# Design review: a minibinder against an ACT domain-containing protein

The target was an ACT domain-containing protein from the Terrabacteria group, possibly a single domain of it. Its site combined an exposed β-strand edge, the largely hydrophobic face of a neighbouring helix and the adjoining loops.

Target sequence: MPEPLEMYDLSVPVEDGLATVERCAQALADAGVNIDAVNYSAAQDVKSIHLLVHDGVDAAGVLERALSAGVTCRPVHVYTLPNRPGILARYAGALVDAGLAIEFMYQATAKGVVVAAPDLDAVRAVFADAARNDSDQPAASPSN

Starting binder, 70 residues: METYVYRFTVEGVPFILDVVEDKETNTVNGELRFASEDESDAKAFNFDGITPEELLELAKLFAKVMIKAN

Modelled complex:
């Protein structure tokens, strides 16, 4: 059973095209802040950039001072899921079946899925159960 | 899917950006790293609605972050 990483997602609206992104990058660089992923969301009326960081409170403060604009900081879990077709949809379905509220989910890298939710402990329990049920299913084996 | 590899420098430091473009979903997924490091040290860049060349320009901005955090 994989333990998730506990990290933070910073969300910044991108209203000035690349100018906002440049200000974010400059501010993070000046403060020596590490980032693990950058995700750009264009699915909403307002385009935004998501930054995955270890030190969410410090990084949010850096960006808010530099941008003079609101920065949303959310605690997140990062799960390493099996690399199989449909695995993300299966785990998302398990969350729906459990009736859990999910703020957002996205794939940060080939290594991880980011989840923000009001009850991350419940998400962890659902994913642990889904992982156990997945191991009970016969998988395609190269030994055939 | 289509793949791209960009090699570039920022502040005299060489980088590699590996990009996978999925035109069906209109997404680009990049992995940015110092040219001196293994792929395992790459930072993820996942974008929709942009081209691989646009992703490269964004990656150059965040290469500065990587230099300062190193």
């Amino acid at each position: 059973m994989p333990e998730p990483l506990e990290m933070y997602d910073l969300s910044v609206p991108v209203e000035d095209g690349l100018a906002t992104v440049e200000r974010c990058a400059q501010a993070l660089a000046d403060a020596g802040v590490n980032i693990d992923a950058v995700n750009y969301s264009a699915a909403q009326d307002v385009k935004s950039i998501h930054l995955l960081v270890h030190d969410g409170v410090d990084a949010a403060g850096v960006l808010e001072r530099a941008l003079s604009a609101g920065v949303t900081c959310r605690p997140v879990h990062v799960y390493t899921l099996p690399n199989r077709p449909g695995i993300l949809a299966r785990y998302a379905g398990a969350l729906v079946d459990a009736g859990l509220a999910i703020e957002f989910m996205y794939q940060a890298t080939a290594k991880g899925v980011v989840v923000a939710a009001p009850d991350l402990d419940a998400v962890r329990a659902v994913f642990a159960d889904a992982a156990r049920n997945d191991s009970d299913q016969p998988a395609a084996s190269p030994s055939n | 899917m289509e793949t791209y590899v960009y090699r570039f420098t920022v502040e005299g430091v060489p980088f590699i950006l590996d990009v996978v473009e999925d035109k069906e979903t209109n997404t680009v997924n990049g992995e940015l790293r110092f040219a001196s490091e293994d792929e395992s040290d790459a930072k993820a860049f996942n974008f929709d609605g942009i081209t691989p060349e646009e992703l490269l320009e964004l990656a150059k901005l965040f290469a500065k972050v990587m230099i300062k955090a190193n």

All structures and shifts in binding described here came from computation, not experiment.

In the starting design, the binder's fourth strand paired with the target's strand edge, with Ala44 and Asn46 making backbone hydrogen bonds along target Asp36, Val38 and Tyr40. The binder's helix lay against the target's helix and set Phe62 among hydrophobic side chains. Each variant was built on the best design so far, called the template, and compared with it. All changes were in the binder.

## 1. Alanine 69 to phenylalanine

Changing alanine 69 to phenylalanine lowered predicted affinity, and the starting design remained the template. Ala69, at the end of the binder's helix, had rested against target Asn34. The ring also reached target Gly32 and Val33, and binder Lys68 gained a hydrogen bond to the backbone of target Ala29. However, binder Ala44 lost target Thr109, and binder Phe62 lost target Leu51. Bulk against this loop may have shifted the rest of the interface.

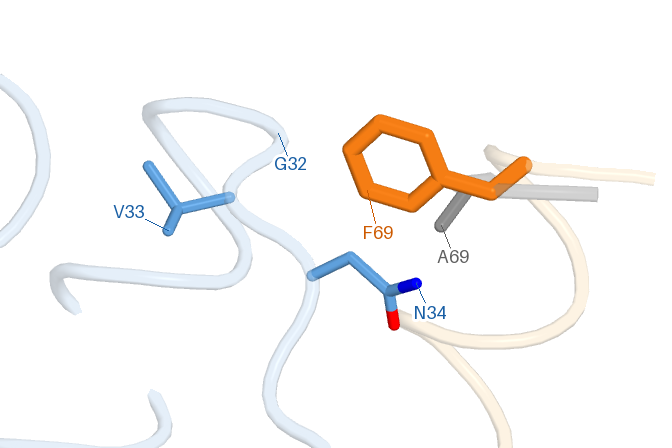
Alanine 69 to phenylalanine, with the old binder laid onto the new pose, the old side chain gray, the new one orange and target Gly32, Val33 and Asn34 blue. Each close-up shows one of several predicted models, with close polar atoms joined by dashes; a bond that most other predictions lack is treated as absent in the text.

## 2. Changes at positions 44, 46, 58 and 65

This variant combined alanine 44 to glutamate, asparagine 46 to leucine, leucine 58 to methionine and valine 65 to threonine. It was less likely to bind, by the model, and was dropped. In the template, Ala44 and Asn46 formed the strand pairing, Leu58 touched target Leu18 and Val21, and Val65 touched target Ala25 and Leu28. The variant could not be placed reliably, so its contacts were unknown. A charge in Ala44's tight space or a hydroxyl in Val65's nonpolar patch could have hurt, but no change was isolated.

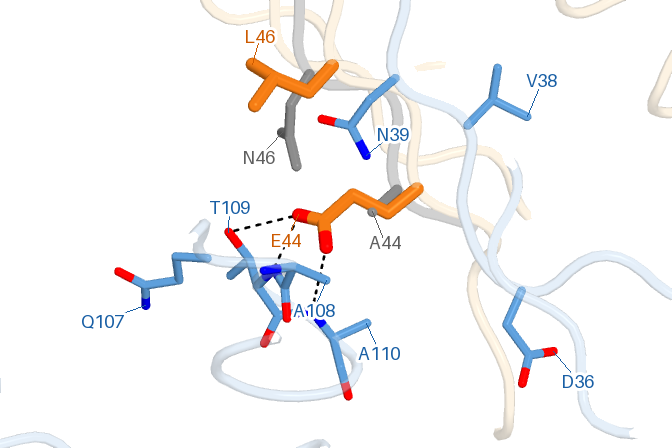
Alanine 44 to glutamate and asparagine 46 to leucine, with target residues including Asp36, Val38, Gln107 and Ala108.

## 3. Lysine 64 to leucine

Predicted affinity was next tested with lysine 64 to leucine, and it rose, making this variant the template. Lys64, on the binder's helix, had only grazed target Ala29, whereas leucine settled against it. A nonpolar side chain probably suited alanine's methyl group better than a flexible, charged one.

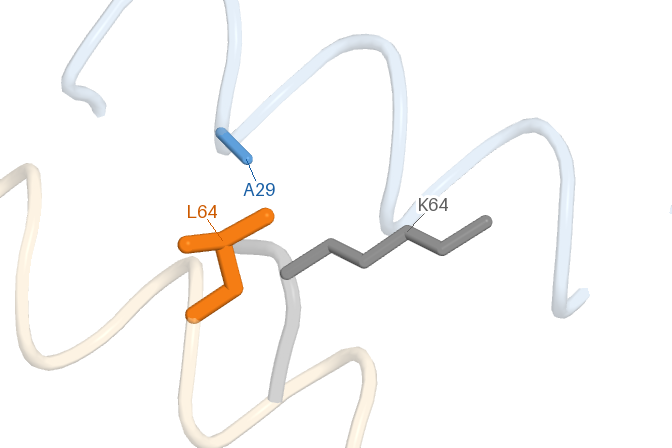
Lysine 64 to leucine beside target Ala29.

## 4. Changes at positions 6, 7, 34 and 64

Tyrosine 6 to phenylalanine, arginine 7 to glutamate, phenylalanine 34 to arginine and leucine 64 to lysine together gave what was expected to be a weaker binder. None was kept. Positions 6, 7 and 34, on the binder's first and third strands, had no consistent target contact before or after. Restoring Lys64 loosened the contact with target Ala29. Given variant 3, that reversal probably contributed, although the other changes may have affected the fold.

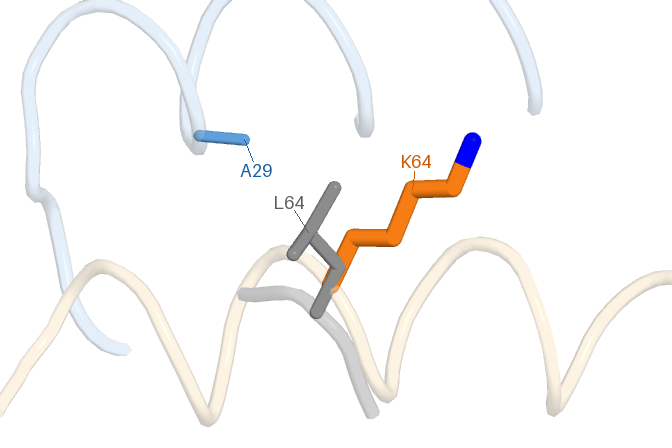
Leucine 64 to lysine beside target Ala29.

## 5. Alanine 69 to threonine

With alanine 69 to threonine, predicted affinity fell, so alanine stayed. Like phenylalanine, threonine extended the contact from target Asn34 to Gly32 and Val33, while binder Leu64 lost target Ala29. Both larger residues thus touched more of the loop at a cost elsewhere, suggesting that this position had little spare room.

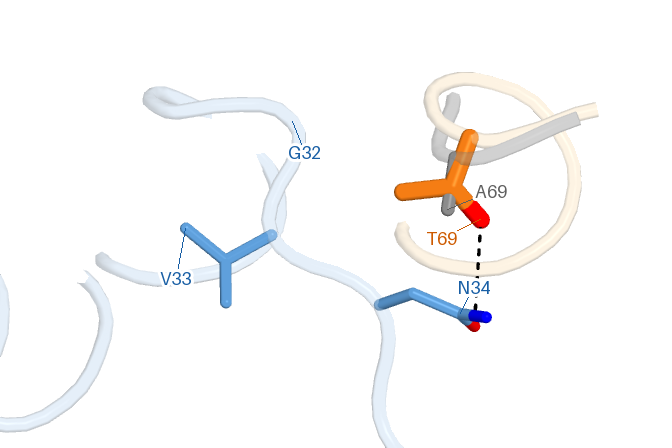
Alanine 69 to threonine with target Gly32, Val33 and Asn34.

## 6. Phenylalanine 62 to tryptophan

Changing phenylalanine 62 to tryptophan made the design less likely to bind, by the model, and the template stood. Phe62 sat between the target's helix and strand, against Val21, Ala25, Ile35 and Val38. Tryptophan kept these and added target Cys24, Leu28 and Leu51. The contacts alone did not explain the loss, but the larger ring may have strained a pocket already well filled.

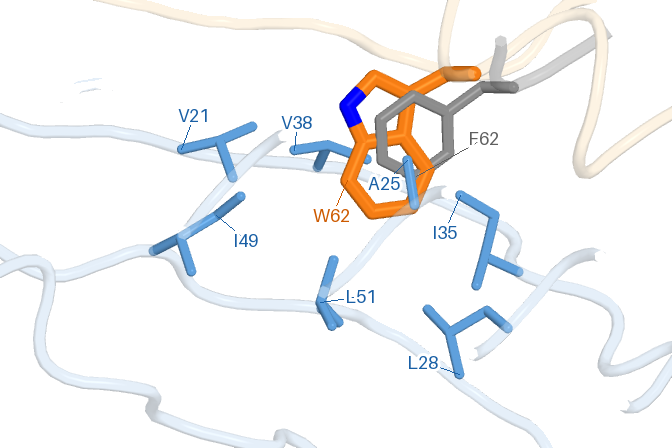
Phenylalanine 62 to tryptophan among target Val21, Ala25, Leu28, Ile35, Val38, Ile49 and Leu51.

## 7. Lysine 43 to serine

The lysine 43 to serine variant was expected to be a weaker binder and was set aside. Lys43, on the pairing strand, had lain against target Asp36 and formed a salt bridge with it. Serine only brushed target Ile35 and Asp36, and was probably too short to replace what lysine had supplied.

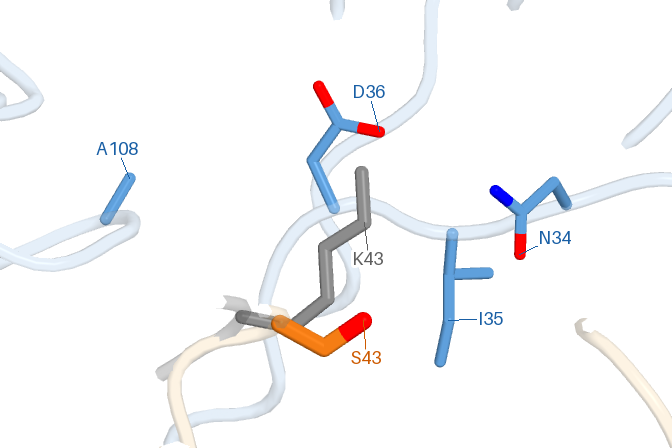
Lysine 43 to serine with target Asn34, Ile35, Asp36 and Ala108.

## 8. Leucine 58 to lysine

Leucine 58 to lysine caused a large fall in predicted affinity and was discarded. Leu58, on the binder's helix, had covered target Leu18 and Val21. No dependable arrangement of the complex emerged with lysine. The likely cause was the cost of burying a charge against hydrophobic side chains.

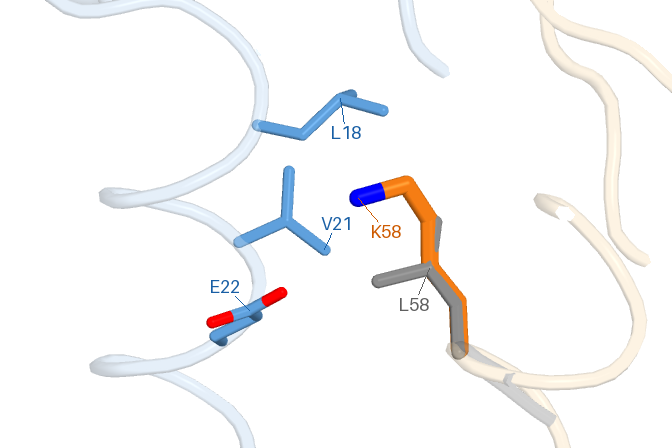
Leucine 58 to lysine, with the variant laid onto the earlier design's pose beside target Leu18, Val21 and Glu22.

## 9. Lysine 43 to methionine

The lysine 43 to methionine variant was expected to be a stronger binder and became the template. Methionine gave up the salt bridge to target Asp36 and lay against target Ile35, while binder Ala44 picked up target Ala37. Exposed salt bridges often contribute little because water competes for both charges. Together with the serine result, this suggested that the bridge was dispensable when nonpolar contact took its place.

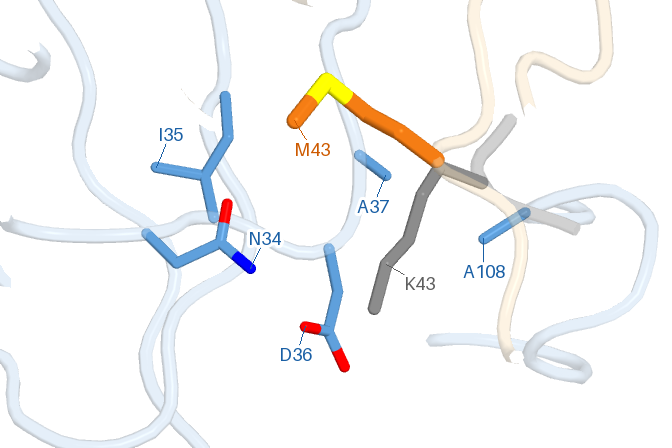
Lysine 43 to methionine with target Asn34, Ile35, Asp36, Ala37 and Ala108.

## 10. Changes at positions 45, 48, 58 and 61

This variant combined phenylalanine 45 to leucine, aspartate 48 to glutamate, leucine 58 to isoleucine and leucine 61 to alanine. It was more likely to bind, by the model, and all four changes entered the template.

On the strand, Leu45 retained the contact with target Val38. Glu48 preserved aspartate's hydrogen bonds to target Tyr40, Ser41 and Ala42, shifted its packing from Ser41 to Ala43, and added a hydrogen bond to the Ala43 backbone. On the helix, Ile58 kept target Val21 and Glu22 and also reached Leu18, while Ala61 largely withdrew from target Glu22. Glutamate's longer reach and isoleucine's broader coverage were plausible contributors, but no single change could be credited.

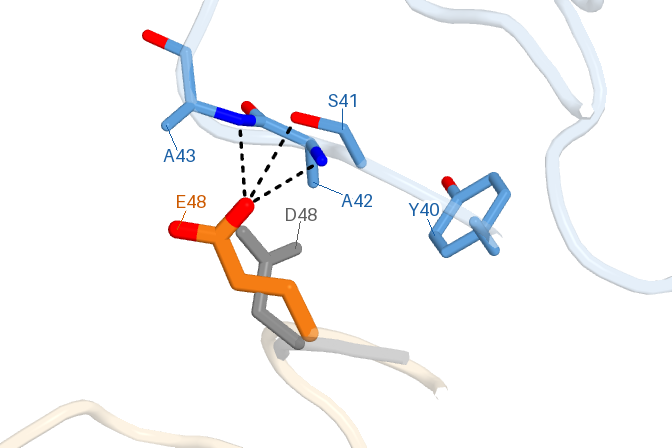
Aspartate 48 to glutamate with target Tyr40, Ser41, Ala42 and Ala43.

## 11. Lysine 68 to arginine

Lysine 68 to arginine left predicted affinity about the same, and lysine was retained. Both residues leaned on target Ala29 from near the helix end, presumably through their similar aliphatic stems, and arginine found no new partner.

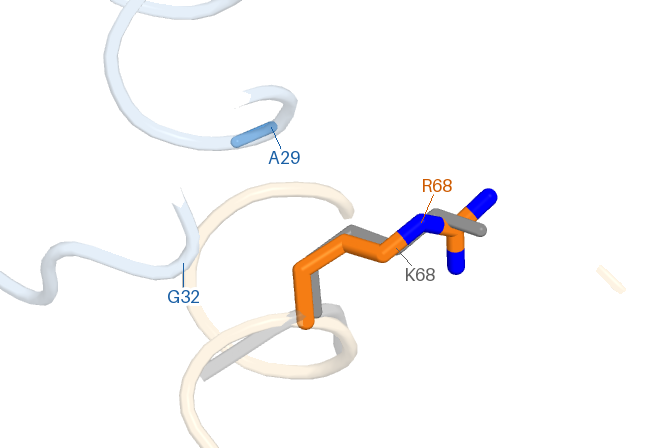
Lysine 68 to arginine with target Ala29 and Gly32.

## 12. Threonine 25 to alanine

With threonine 25 to alanine, the design was about as likely to bind, by the model, and the template was unchanged. Neither residue engaged the target consistently from this binder loop, which fitted the neutral result.

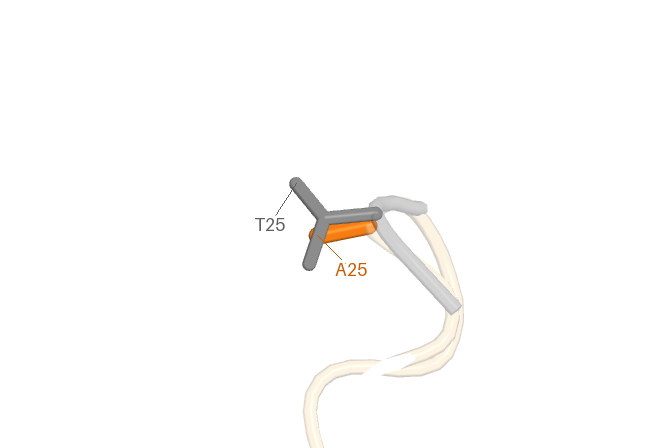
Threonine 25 to alanine, with no target residue near enough to draw.

## 13. Methionine 1 to aspartate

Changing methionine 1 to aspartate made no appreciable difference to predicted affinity and was not carried forward. The binder's first residue had no lasting target contact in either form. Binder Glu48 lost its hydrogen bonds to the backbone of target Ala42 and Ala43, hinting that these contributed little.

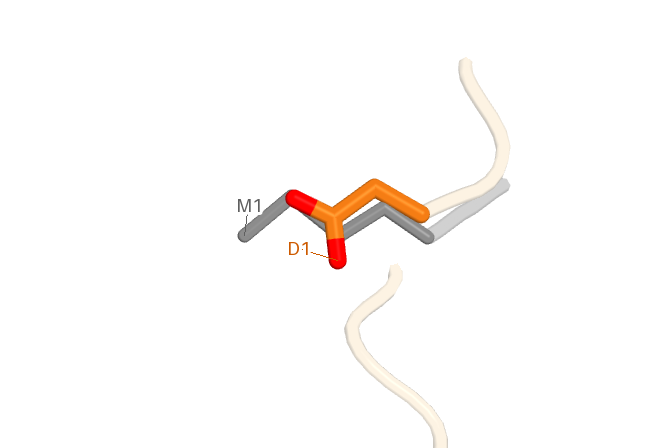
Methionine 1 to aspartate, with no target residue within drawing range.

## 14. Methionine 66 to lysine

The methionine 66 to lysine variant was expected to bind about as well as the template, which was kept. Met66 had no regular target contact, and lysine merely skimmed target Asn34. Binder Glu48 again lost its bond to target Ala43. Unlike position 58, this helix position tolerated a charge, probably because it lay outside the buried face.

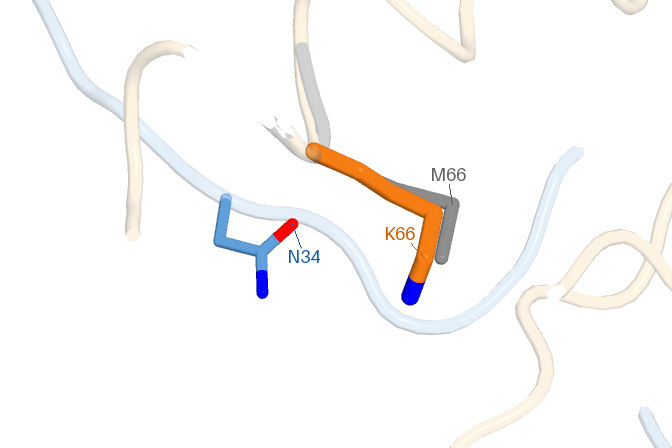
Methionine 66 to lysine beside target Asn34.

## 15. Glutamate 48 to isoleucine

After glutamate 48 to isoleucine, predicted affinity held roughly level, and glutamate stayed. Isoleucine lost the side-chain hydrogen bonds to target Ser41, Ala42 and Ala43. It kept the backbone pairing with target Tyr40, extended that pairing to Ala42 and rested against Ser41. Either the new contacts compensated, or the backbone mattered more here than the side chain.

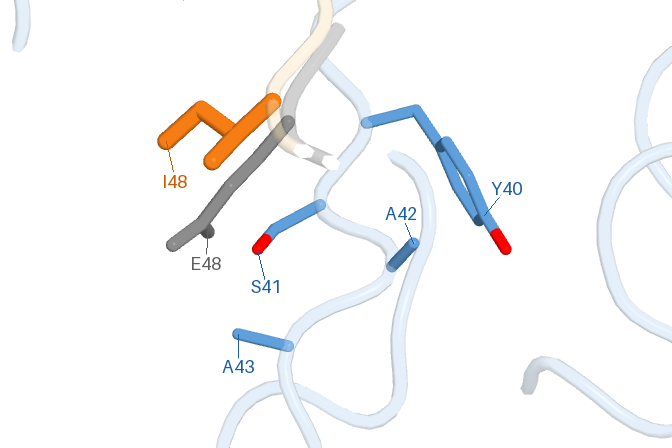
Glutamate 48 to isoleucine with target Tyr40, Ser41, Ala42 and Ala43.

## 16. Methionine 43 to arginine

Methionine 43 to arginine reduced predicted affinity, so the template kept methionine. Arginine exchanged the packing against target Ile35 for a hydrogen bond to its backbone, and lay along target Asp36 without forming a salt bridge. Binder Phe62 also gained target Leu51. As with lysine, a long charged side chain appeared less useful here than nonpolar contact with Ile35.

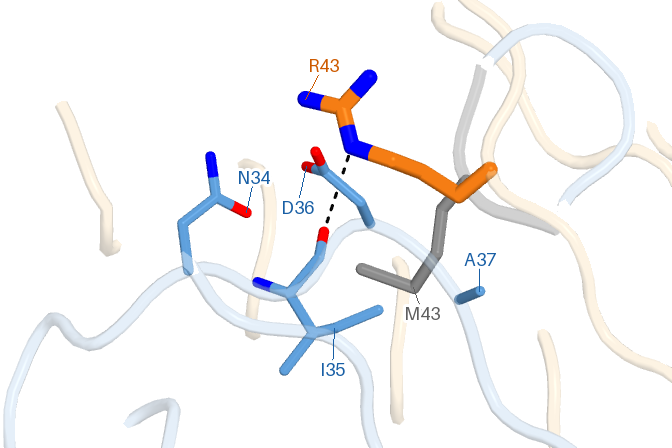
Methionine 43 to arginine with target Asn34, Ile35, Asp36 and Ala37.

## 17. Lysine 23 to glutamate

Lysine 23 to glutamate left the design about equally likely to bind, by the model, and was not adopted. This binder loop position made no persistent contact with either charge, so the reversal probably had little effect on the interface.

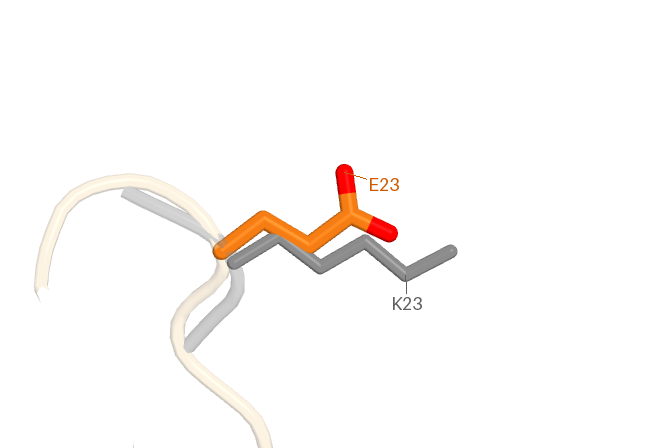
Lysine 23 to glutamate, with no target residue close enough to show.

## The resulting design

The best design was variant 10, which was expected to be a far stronger binder than the start. It carried lysine 43 to methionine, phenylalanine 45 to leucine, aspartate 48 to glutamate, leucine 58 to isoleucine, leucine 61 to alanine and lysine 64 to leucine, and its interface was predicted with confidence.

Final binder sequence: METYVYRFTVEGVPFILDVVEDKETNTVNGELRFASEDESDAMALNFEGITPEELLEIAKAFALVMIKAN

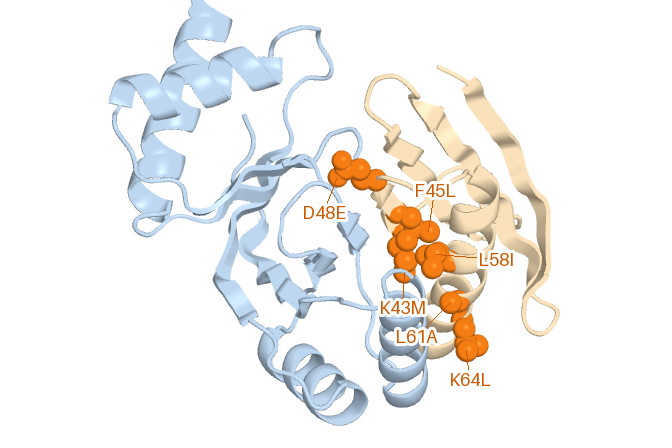
The whole final complex, with the target pale blue, the binder pale orange and side chains that differ from the start as orange spheres.

## What this target wanted from a binder

The predictions favored a strand paired through binder positions 44, 46 and 48 with the backbone of target Asp36, Val38 and Tyr40. Alongside it, binder Leu45 and Phe47 covered target Val38, with Phe47 also reaching Leu18, Val21 and Tyr40. At position 43, methionine against target Ile35 was preferred to lysine, arginine or serine, whereas position 48 accepted glutamate or isoleucine. Ala44 and Asn46 were changed only within a group, so their individual requirements remained open.

On the binder's helix, the predictions favored nonpolar side chains of fitting size: isoleucine or leucine at 58 against target Leu18 and Val21, phenylalanine at 62 in the central pocket, leucine at 64 against target Ala29, and alanine at 69 beside target Asn34. Binder Val65 covered target Ala25, Leu28 and Ala29 but was never varied alone.

The clearest thing to avoid was lysine at 58. Extra bulk at 62 or 69 also lowered predicted affinity, even though it touched more of the target. The changes tried at binder positions 1, 23, 25, 66 and 68, away from the interface or at its rim, offered no predicted gain.